Interviewer: What is the target, and where does the binder sit?

Designer: It is a subtilisin inhibitor domain-containing protein from Amycolatopsis. The binder, a nanobody, sits against a patch of strands and nearby loops. Structures and outcomes alike are computed, so every verdict is a prediction rather than a measurement.

Interviewer: The target sequence is: MPLSTFAAVATLLAVAAPAHHDSSLTLTLRDDAGRIASVTLDCGPAGGSHPQHDRACQTLDSVDGDFDRLPQEQLLCPMIYAPVTATATGHWHARPVGFSRSYPNQCSANAGTASVFDFS

The starting nanobody is: QLQLVESGGGLVQPGGSLRLSCAASGFGFSSYDMAWVRQPHGKGLEYIATIVKGSDITYYSDSVKGRFTISRDNAKNTLYLQMNSLKPEDTAMYYCARLLLEGGKIKEYKGQGTQVTVSS

In silico complex, binder last:
Amino acid sequence: MPLSTFAAVATLLAVAAPAHHDSSLTLTLRDDAGRIASVTLDCGPAGGSHPQHDRACQTLDSVDGDFDRLPQEQLLCPMIYAPVTATATGHWHARPVGFSRSYPNQCSANAGTASVFDFS
Amino acid sequence: QLQLVESGGGLVQPGGSLRLSCAASGFGFSSYDMAWVRQPHGKGLEYIATIVKGSDITYYSDSVKGRFTISRDNAKNTLYLQMNSLKPEDTAMYYCARLLLEGGKIKEYKGQGTQVTVSS
């Protein structure tokens, strides 16, 4: 009688490790009607829903996550008053982030934040 | 076809509670910030609650903070508003809205609305 050996194929179910990022932020814009739009920005490695997360992370790395030190860009912005409030909450490495600033329009917010809040 | 269908409105006495629902279809629900917007008869829109994608962060107007709770169930493509301690001034048409930043402006899609009437 031949011995039938069933080789049990153990299927290893890979449990996905939680994504790890050194820094994680929620960026929001609020208009004067009270409408809010947001993205997540993860850095180290770059990720989140920010459409330009690689560039935004490089920019924030250059100022160690200090939004008040973001380079100011000189853009020709229209003289249109459509104010927005930009906020950032979360952490940069172990440091909590709390940034809030109002701008007279989105172009000014982009100029004032090195386009970190340009997530159309 | 993008649809937002609100339900759960009705007549309730002051101090009562209601739970509104919004069934979403035709888009990636979990990828968008969602809001509840109300319009009292003959008055403008008020953005009363927003939940960012991922259900981590919520925003409330001062008029409803502490009384209303926004939540979402991404598996069911459904947005909720729990309204407690209702007052006559909460009487309004209530709309579910999808929010996004597009072309430097916060754009919205609203549903048809559900009427909430708070009266003795």
């Amino acid at each position: 009688m031949p011995l039938s050996t069933f080789a049990a194929v153990a299927t290893l179910l890979a449990v996905a490790a939680p994504a790890h990022h050194d820094s994680s932020l929620t960026l929001t814009l609020r208009d004067d009607a009270g409408r809010i739009a947001s993205v997540t920005l993860d850095c180290g490695p770059a990720g989140g829903s920010h459409p330009q997360h690689d560039r935004a992370c490089q920019t924030l790395d250059s100022v160690d996550g200090d939004f008040d030190r973001l380079p100011q860009e000189q853009l020709l912005c229209p003289m249109i008053y459509a104010p927005v409030t930009a906020t950032a909450t979360g952490h940069w490495h172990a440091r909590p982030v709390g940034f809030s600033r109002s701008y007279p329009n989105q172009c000014s917010a982009n100029a004032g934040t090195a386009s970190v809040f340009d997530f159309s | 076809q993008l649809q937002l269908v609100e339900s759960g409105g009705g007549l309730v006495q002051p101090g009562g509670s209601l739970r509104l629902s919004c069934a979403a279809s035709g888009f990636g629900f979990s990828s968008y910030d969602m809001a509840w917007v109300r319009q009292p008869h003959g008055k403008g829109l008020e953005y009363i609650a927003t939940i960012v994608k991922g259900s981590d962060i919520t925003y409330y107007s001062d008029s409803v903070k502490g009384r209303f709770t926004i939540s979402r169930d991404n598996a069911k493509n459904t947005l909720y508003l729990q309204m407690n301690s209702l007052k006559p001034e909460d009487t309004a048409m209530y709309y579910c809205a999808r929010l996004l930043l597009e072309g430097g402006k916060i754009k919205e899609y609203k549903g048809q609305g559900t009427q909430v009437t708070v009266s003795s």

Numbering is sequential along each chain, with no antibody scheme, and residues are the binder's unless assigned to the target. What do p.Asp33Asn, p.Leu99Val and p.Glu108Ala do together?

Designer: Asp33 hydrogen-bonds to the backbone and side chain of target Ser38, Leu99 rests on target Arg35 and Ile36, and Glu108 grazes that arginine. Predicted binding is greatly reduced. The candidate has no reliable placement, so the loss cannot be traced to one mutation. The start remains the reference, the best design so far, on which each candidate is built.

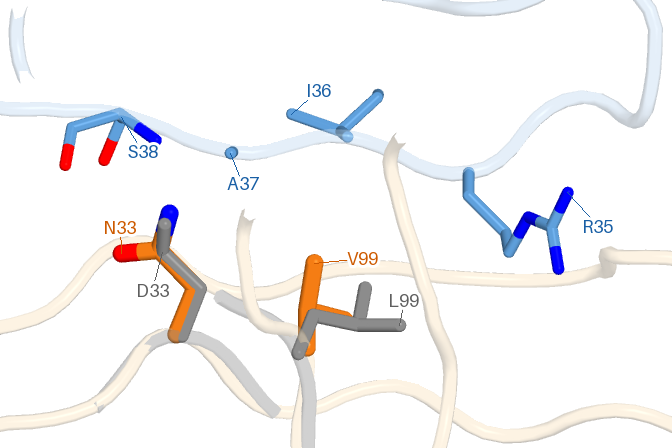
Mutations p.Asp33Asn and p.Leu99Val near target Arg35, Ile36 and Ser38, with old side chains gray, new ones orange and target residues blue. The close-ups each come from a single predicted structure, whose polar contacts are dashed; the description keeps to bonds found in a majority of the models.

Interviewer: What about p.Ser55Thr?

Designer: Ser55 has no consistent contact with the target. The mutation is predicted to improve binding. Thr55 brushes target Thr26, perhaps helped by its extra methyl group, though so light a contact explains little. This candidate becomes the reference.

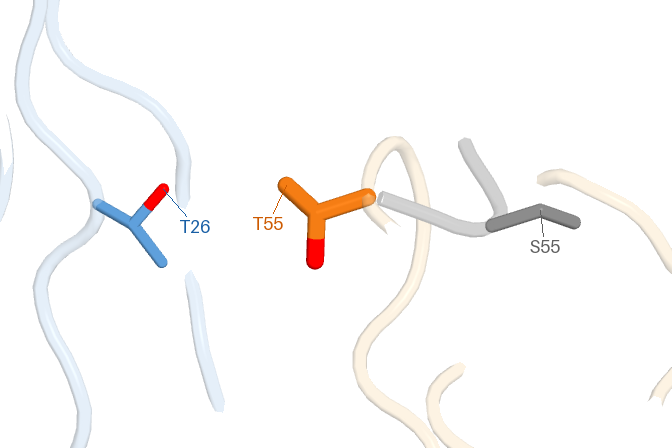
Mutation p.Ser55Thr beside target Thr26.

Interviewer: And p.Leu100Ala?

Designer: Leu100 only skims target Ala37. Predicted binding is reduced. Alanine keeps that faint contact, but Tyr47 loses its packing against target Ala33. Leucine's bulk may support the shape of the binding surface, and it stays.

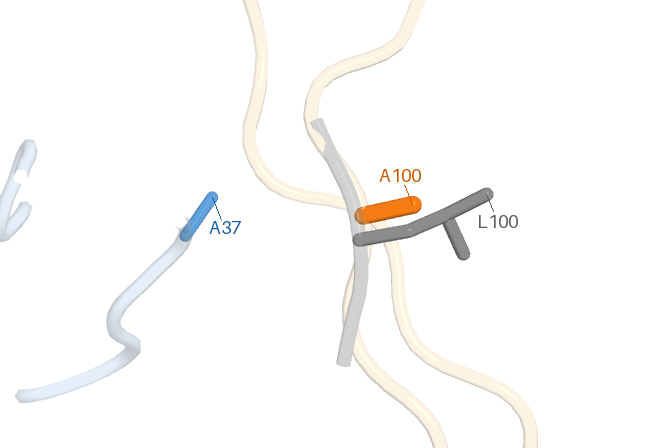
Mutation p.Leu100Ala beside target Ala37.

Interviewer: How do p.Gly28Thr, p.Val52Leu and p.Asp56Gly fare?

Designer: Val52 lies against target Ser38, while Gly28 and Asp56 make no lasting contact. Together they improve predicted binding. Leu52 still meets that serine, and positions 28 and 56 remain out of contact. Elsewhere, Lys53 gains a hydrogen bond to the side chain of target Ser38, Leu101 trades target Leu29 and Ser120 for Ala37 and Ser38, and Ile57 leaves target Thr26. The binder may settle better along the strand, though no single mutation can take the credit. All three join Thr55 in the reference.

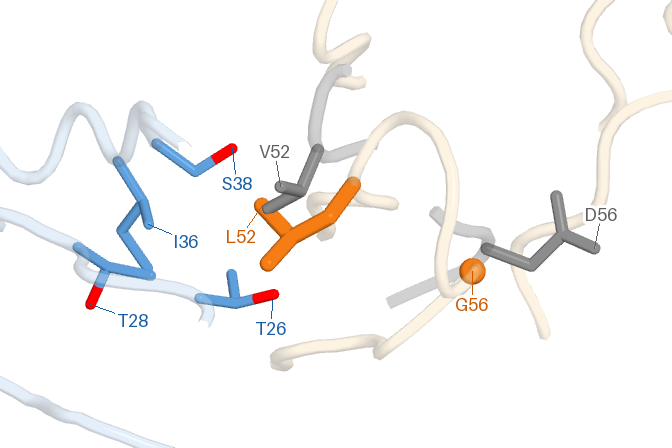
Mutations p.Val52Leu and p.Asp56Gly with target Thr26, Thr28, Ile36 and Ser38.

Interviewer: What happens with p.Leu101His?

Designer: Leu101 nestles against target Ala37, Ser38, Val39 and Phe119. Predicted binding falls sharply. The binder changes pose, leaving histidine in glancing contact with target Thr89, Gly90 and Val97. A polar ring probably suits the original, largely nonpolar patch poorly, and the reference stands.

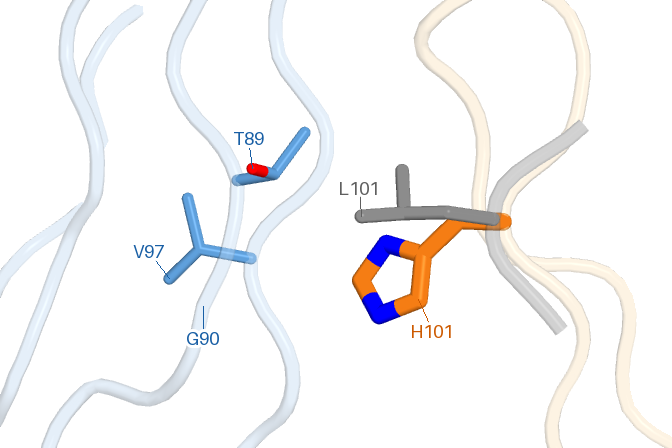
Mutation p.Leu101His with target Thr89, Gly90 and Val97.

Interviewer: What of p.Asp33Glu, p.Leu52Val and p.Leu99Ile?

Designer: Asp33 touches target Ala37 and hydrogen-bonds to target Ser38, Leu52 meets the same serine, and Leu99 leans on target Arg35. The set is predicted to impair binding severely. In a different pose, Glu33 packs against and hydrogen-bonds to target His91, Val52 grazes it, and Ile99 meets target Pro96. Glutamate may be too long for the original hydrogen bonds, but its effect is not isolated. None is kept.

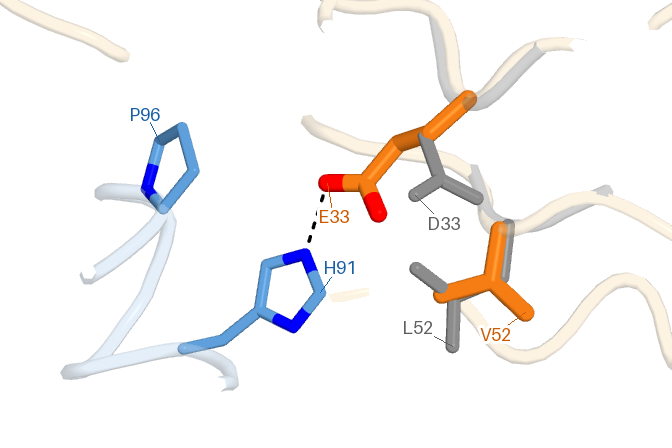
Mutations p.Asp33Glu and p.Leu52Val with target His91 and Pro96.

Interviewer: And the candidate with p.Thr50Val, p.Leu99Phe and p.Leu101Ile?

Designer: Thr50 sits on target Ile36, Leu99 on target Arg35, and Leu101 on the patch around target Val39. Predicted binding is much reduced. The binder shifts, placing Val50 against target His91 and Ala94, Phe99 against target His91 and Pro96, and Ile101 against target Thr89. All the replacements are hydrophobic, which suggests that greasiness alone does not satisfy this site. The reference holds.

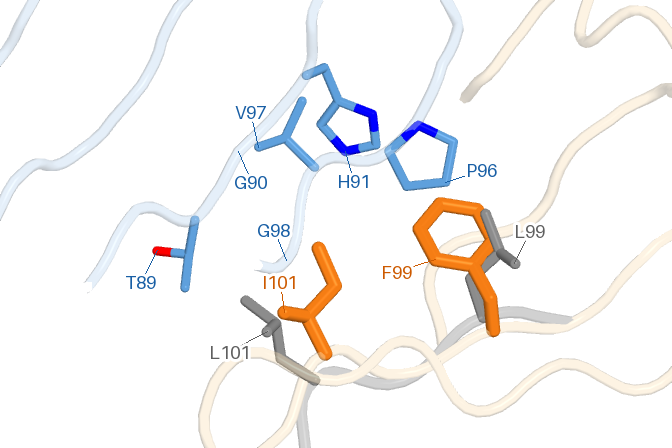
Mutations p.Leu101Ile and p.Leu99Phe with target Thr89, His91 and Pro96.

Interviewer: What does p.Gly103Thr do?

Designer: Gly103 lightly touches target Phe119 and Ser120. The mutation greatly reduces predicted binding. Thr103 lies against target Thr87 in an altered pose. Glycine may allow a turn or close approach that a branched side chain hinders, and it is retained.

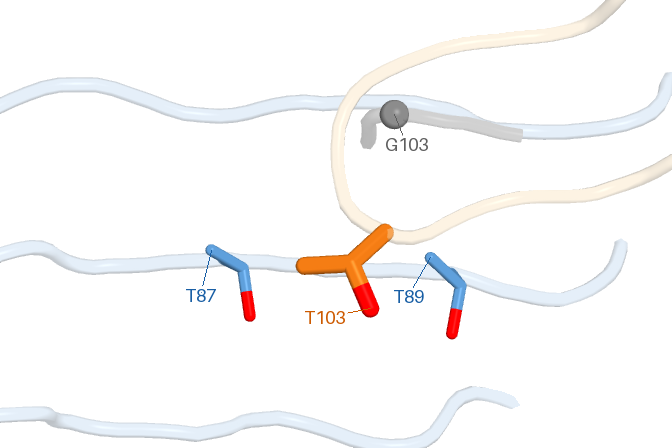
Mutation p.Gly103Thr with target Thr87 and Thr89.

Interviewer: How about p.Asp33Val, p.Thr50Ile and p.Ile106Tyr?

Designer: Asp33 bonds to target Ser38, Thr50 meets target Ile36, and Ile106 spans target Asp31, Arg35, Ile36 and Ala37. Predicted binding drops steeply, and no dependable pose emerges. Valine cannot make aspartate's side-chain hydrogen bonds, and the other two add bulk, so any of them could contribute. The candidate is set aside.

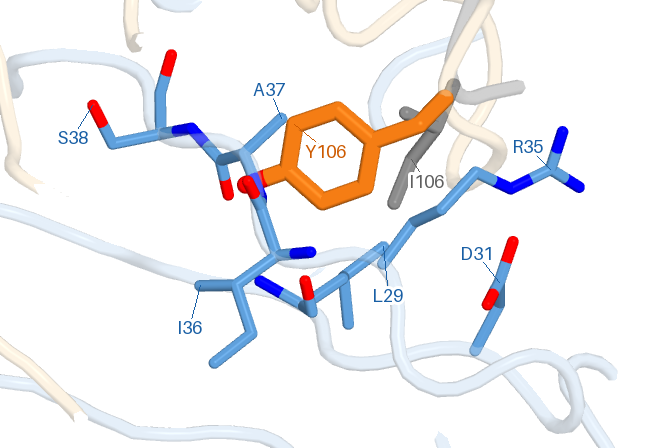
Mutation p.Ile106Tyr with target Asp31, Arg35, Ile36 and Ala37.

Interviewer: What follows from p.Leu99Met, p.Gly103Leu and p.Ile106Phe?

Designer: Leu99 and Ile106 both contact the strand at target Arg35, while Gly103 skims the end of the target chain. These mutations are predicted to impair binding heavily. With the binder repositioned, Met99 meets target Pro96, Phe106 meets target Pro96 and Val97, and Leu103 has no stable partner. Losing the glycine might be enough, given the threonine result. None carries forward.

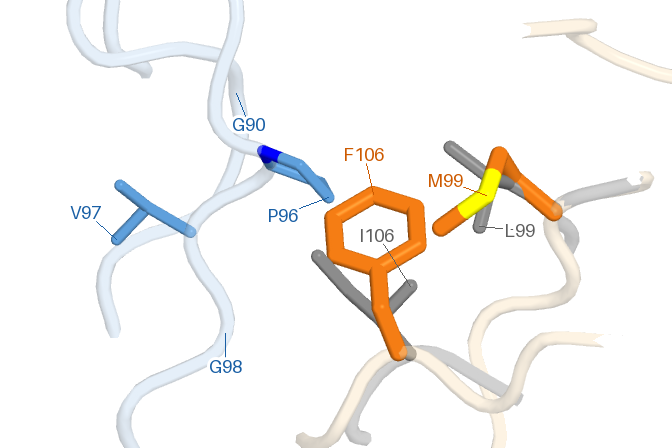
Mutations p.Ile106Phe and p.Leu99Met with target Pro96 and Val97.

Interviewer: And p.Ile106Met alone?

Designer: Ile106 covers target Asp31 and Arg35 through Ala37. Predicted binding is reduced. Methionine keeps those contacts except target Asp31. Lys53 loses its bond to the side chain of target Ser38, Leu101 slides from target Ala37 and Ser38 toward Leu29 and Ser120, and the Gly104 backbone bonds to target Ser120. Branched isoleucine may fill this space better than flexible methionine, and it stays.

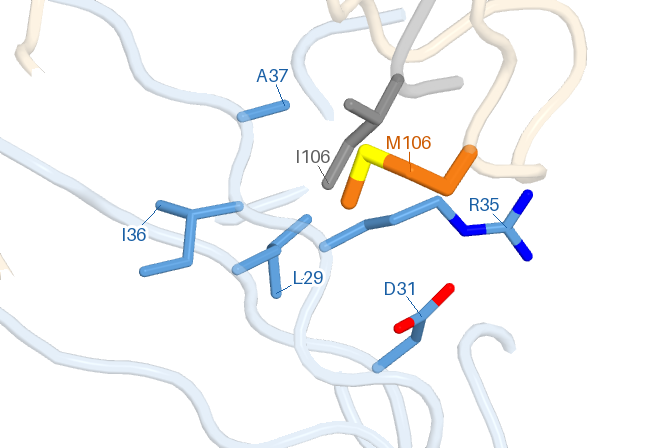
Mutation p.Ile106Met with target Asp31, Arg35, Ile36 and Ala37.

Interviewer: What about p.Leu101Glu?

Designer: Leu101 covers target Ala37 through Val39, plus Phe119. There is a large reduction in predicted binding. Glu101 ends up on target Thr89 in another pose. As with histidine, the likely difficulty is burying a polar group, here a charged one, against nonpolar surface. The reference keeps leucine.

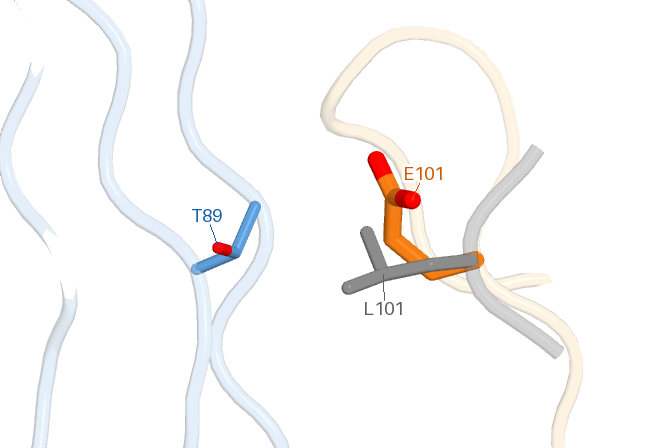
Mutation p.Leu101Glu beside target Thr89.

Interviewer: How do p.Thr55Gln, p.Leu100Val and p.Glu108Asp compare with the reference?

Designer: Thr55 grazes target Thr26, Leu100 grazes target Ala37, and in this reference Glu108 forms a salt bridge with target Arg35. Predicted binding is strongly reduced. Asp108 hardly reaches the arginine, Gln55 has no regular contact, and Val100 keeps its light touch. Asp33 also loses target Ala37, and Leu101 loses target Ser38 and Val39. The shorter acid plausibly costs the salt bridge, though the other mutations may matter too. All are dropped.

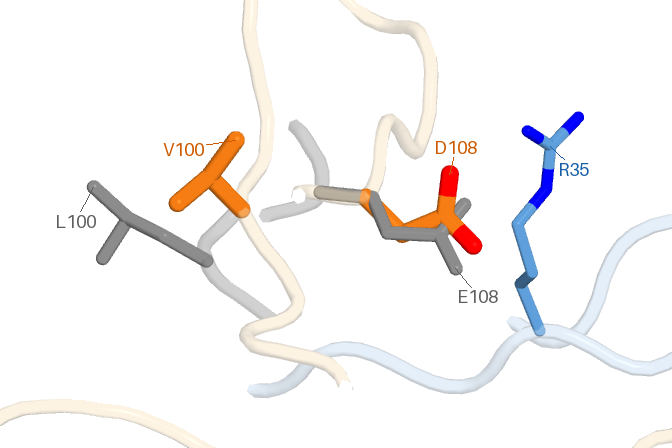
Mutations p.Glu108Asp and p.Leu100Val with target Arg35.

Interviewer: What happens with p.Thr50Glu?

Designer: Thr50 rests against target Ile36. The mutation is predicted to impair binding greatly. No trustworthy pose is available to explain it, but a longer, charged side chain probably fits badly beside that isoleucine. Threonine stays.

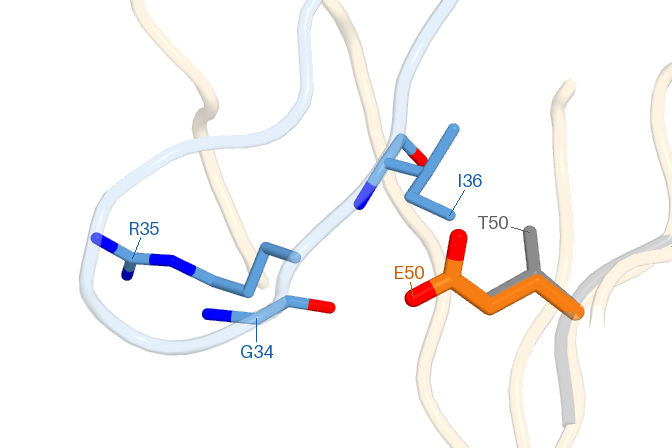
Mutation p.Thr50Glu with target Gly34, Arg35 and Ile36.

Interviewer: And p.Tyr59Trp?

Designer: Tyr59 also lies on target Ile36. Predicted binding is essentially unchanged. Tryptophan keeps the contact, suggesting that either aromatic ring serves, and Ile57 regains target Thr26. Lys53 and Leu101 change contacts just as they do with p.Ile106Met, so those shifts alone probably do not explain that candidate's loss. The reference retains tyrosine.

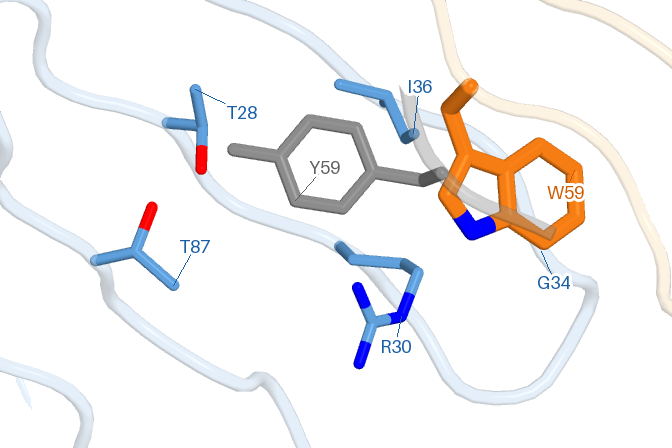
Mutation p.Tyr59Trp with target Thr28, Arg30 and Ile36.

Interviewer: What does p.Thr50Tyr do?

Designer: It replaces the same threonine next to target Ile36. Predicted binding is far lower, and the binder cannot be placed with confidence. Tyrosine and glutamate differ chemically but are both larger than threonine, which points to limited room. The reference stands.

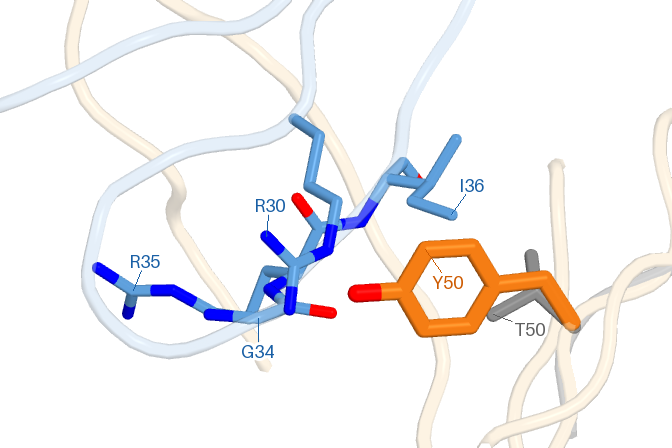
Mutation p.Thr50Tyr with target Arg30, Gly34, Arg35 and Ile36.

Interviewer: What of p.Thr50Phe, p.Leu101Met and p.Ile106Trp?

Designer: Thr50 and Ile106 share target Ile36, and Leu101 covers the patch by target Val39 and Phe119. Predicted binding is severely reduced, with no convincing pose. Crowding at position 50 would fit the tyrosine result, but the three effects cannot be separated. None is adopted.

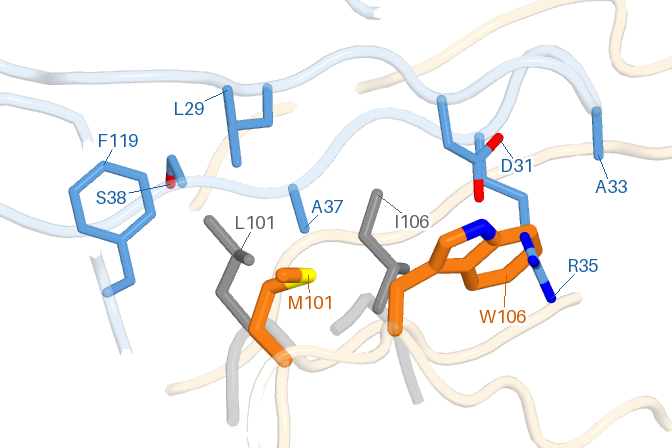
Mutations p.Leu101Met and p.Ile106Trp with target Asp31, Arg35, Ala37 and Phe119.

Interviewer: How about p.Leu100Val, p.Leu101Tyr and p.Ile106Leu?

Designer: Leu100 skims target Ala37, which Leu101 and Ile106 both contact more fully. The combination is predicted to impair binding greatly. In a changed pose, Tyr101 lies on target Thr89, Val97 and Gly98 and hydrogen-bonds to the backbone of target Gly90 and Val97. Leu106 meets target Pro96, while Val100 has no settled contact. The new bonds apparently cannot make up for the original fit, and the reference remains.

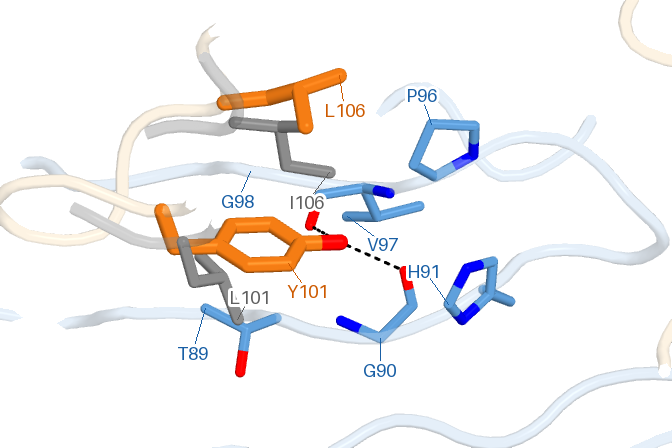
Mutations p.Leu101Tyr and p.Ile106Leu with target Thr89, Gly90, Pro96 and Val97.

Interviewer: Which design is best overall?

Designer: The one carrying p.Gly28Thr, p.Val52Leu, p.Ser55Thr and p.Asp56Gly. Its predicted binding is greatly improved over the start, and its interface is modelled with confidence.

Its sequence is: QLQLVESGGGLVQPGGSLRLSCAASGFTFSSYDMAWVRQPHGKGLEYIATILKGTGITYYSDSVKGRFTISRDNAKNTLYLQMNSLKPEDTAMYYCARLLLEGGKIKEYKGQGTQVTVSS

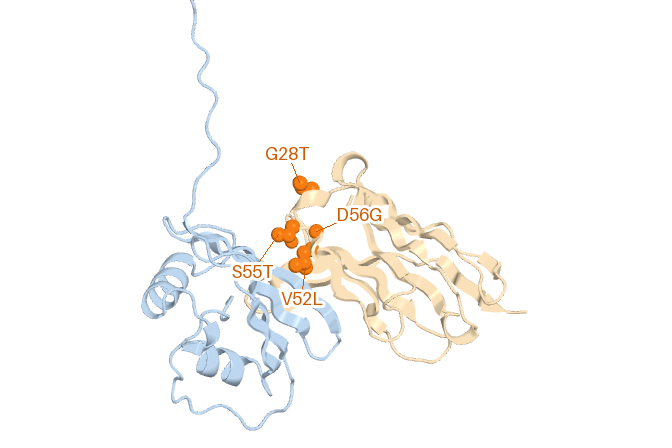
The whole final complex, with the target pale blue, the binder pale orange and side chains that differ from the start as orange spheres.

Interviewer: What does this target want from a binder?

Designer: The predictions favor a close fit along the target strand from Gly34 to Val39. Asp33 and Lys53 hydrogen-bond to target Ser38, with Leu52 alongside. Glu108 pairs with target Arg35, against which Tyr47 and Leu99 pack. These roles rest on modelled contacts, since none of those positions is changed alone.

Single mutations give firmer guidance. The predictions favor small Thr50 and an aromatic residue at 59 beside target Ile36, nonpolar Leu101 against target Val39 and Phe119, and branched Ile106 along the strand. They also prefer Thr55, Leu100 and Gly103 despite their light contacts, and that glycine adjoins Gly104, which makes a backbone-to-backbone hydrogen bond with target Phe119. They disfavor large side chains at 50, polar or charged ones at 101, methionine at 106, trimming Leu100 and replacing Gly103.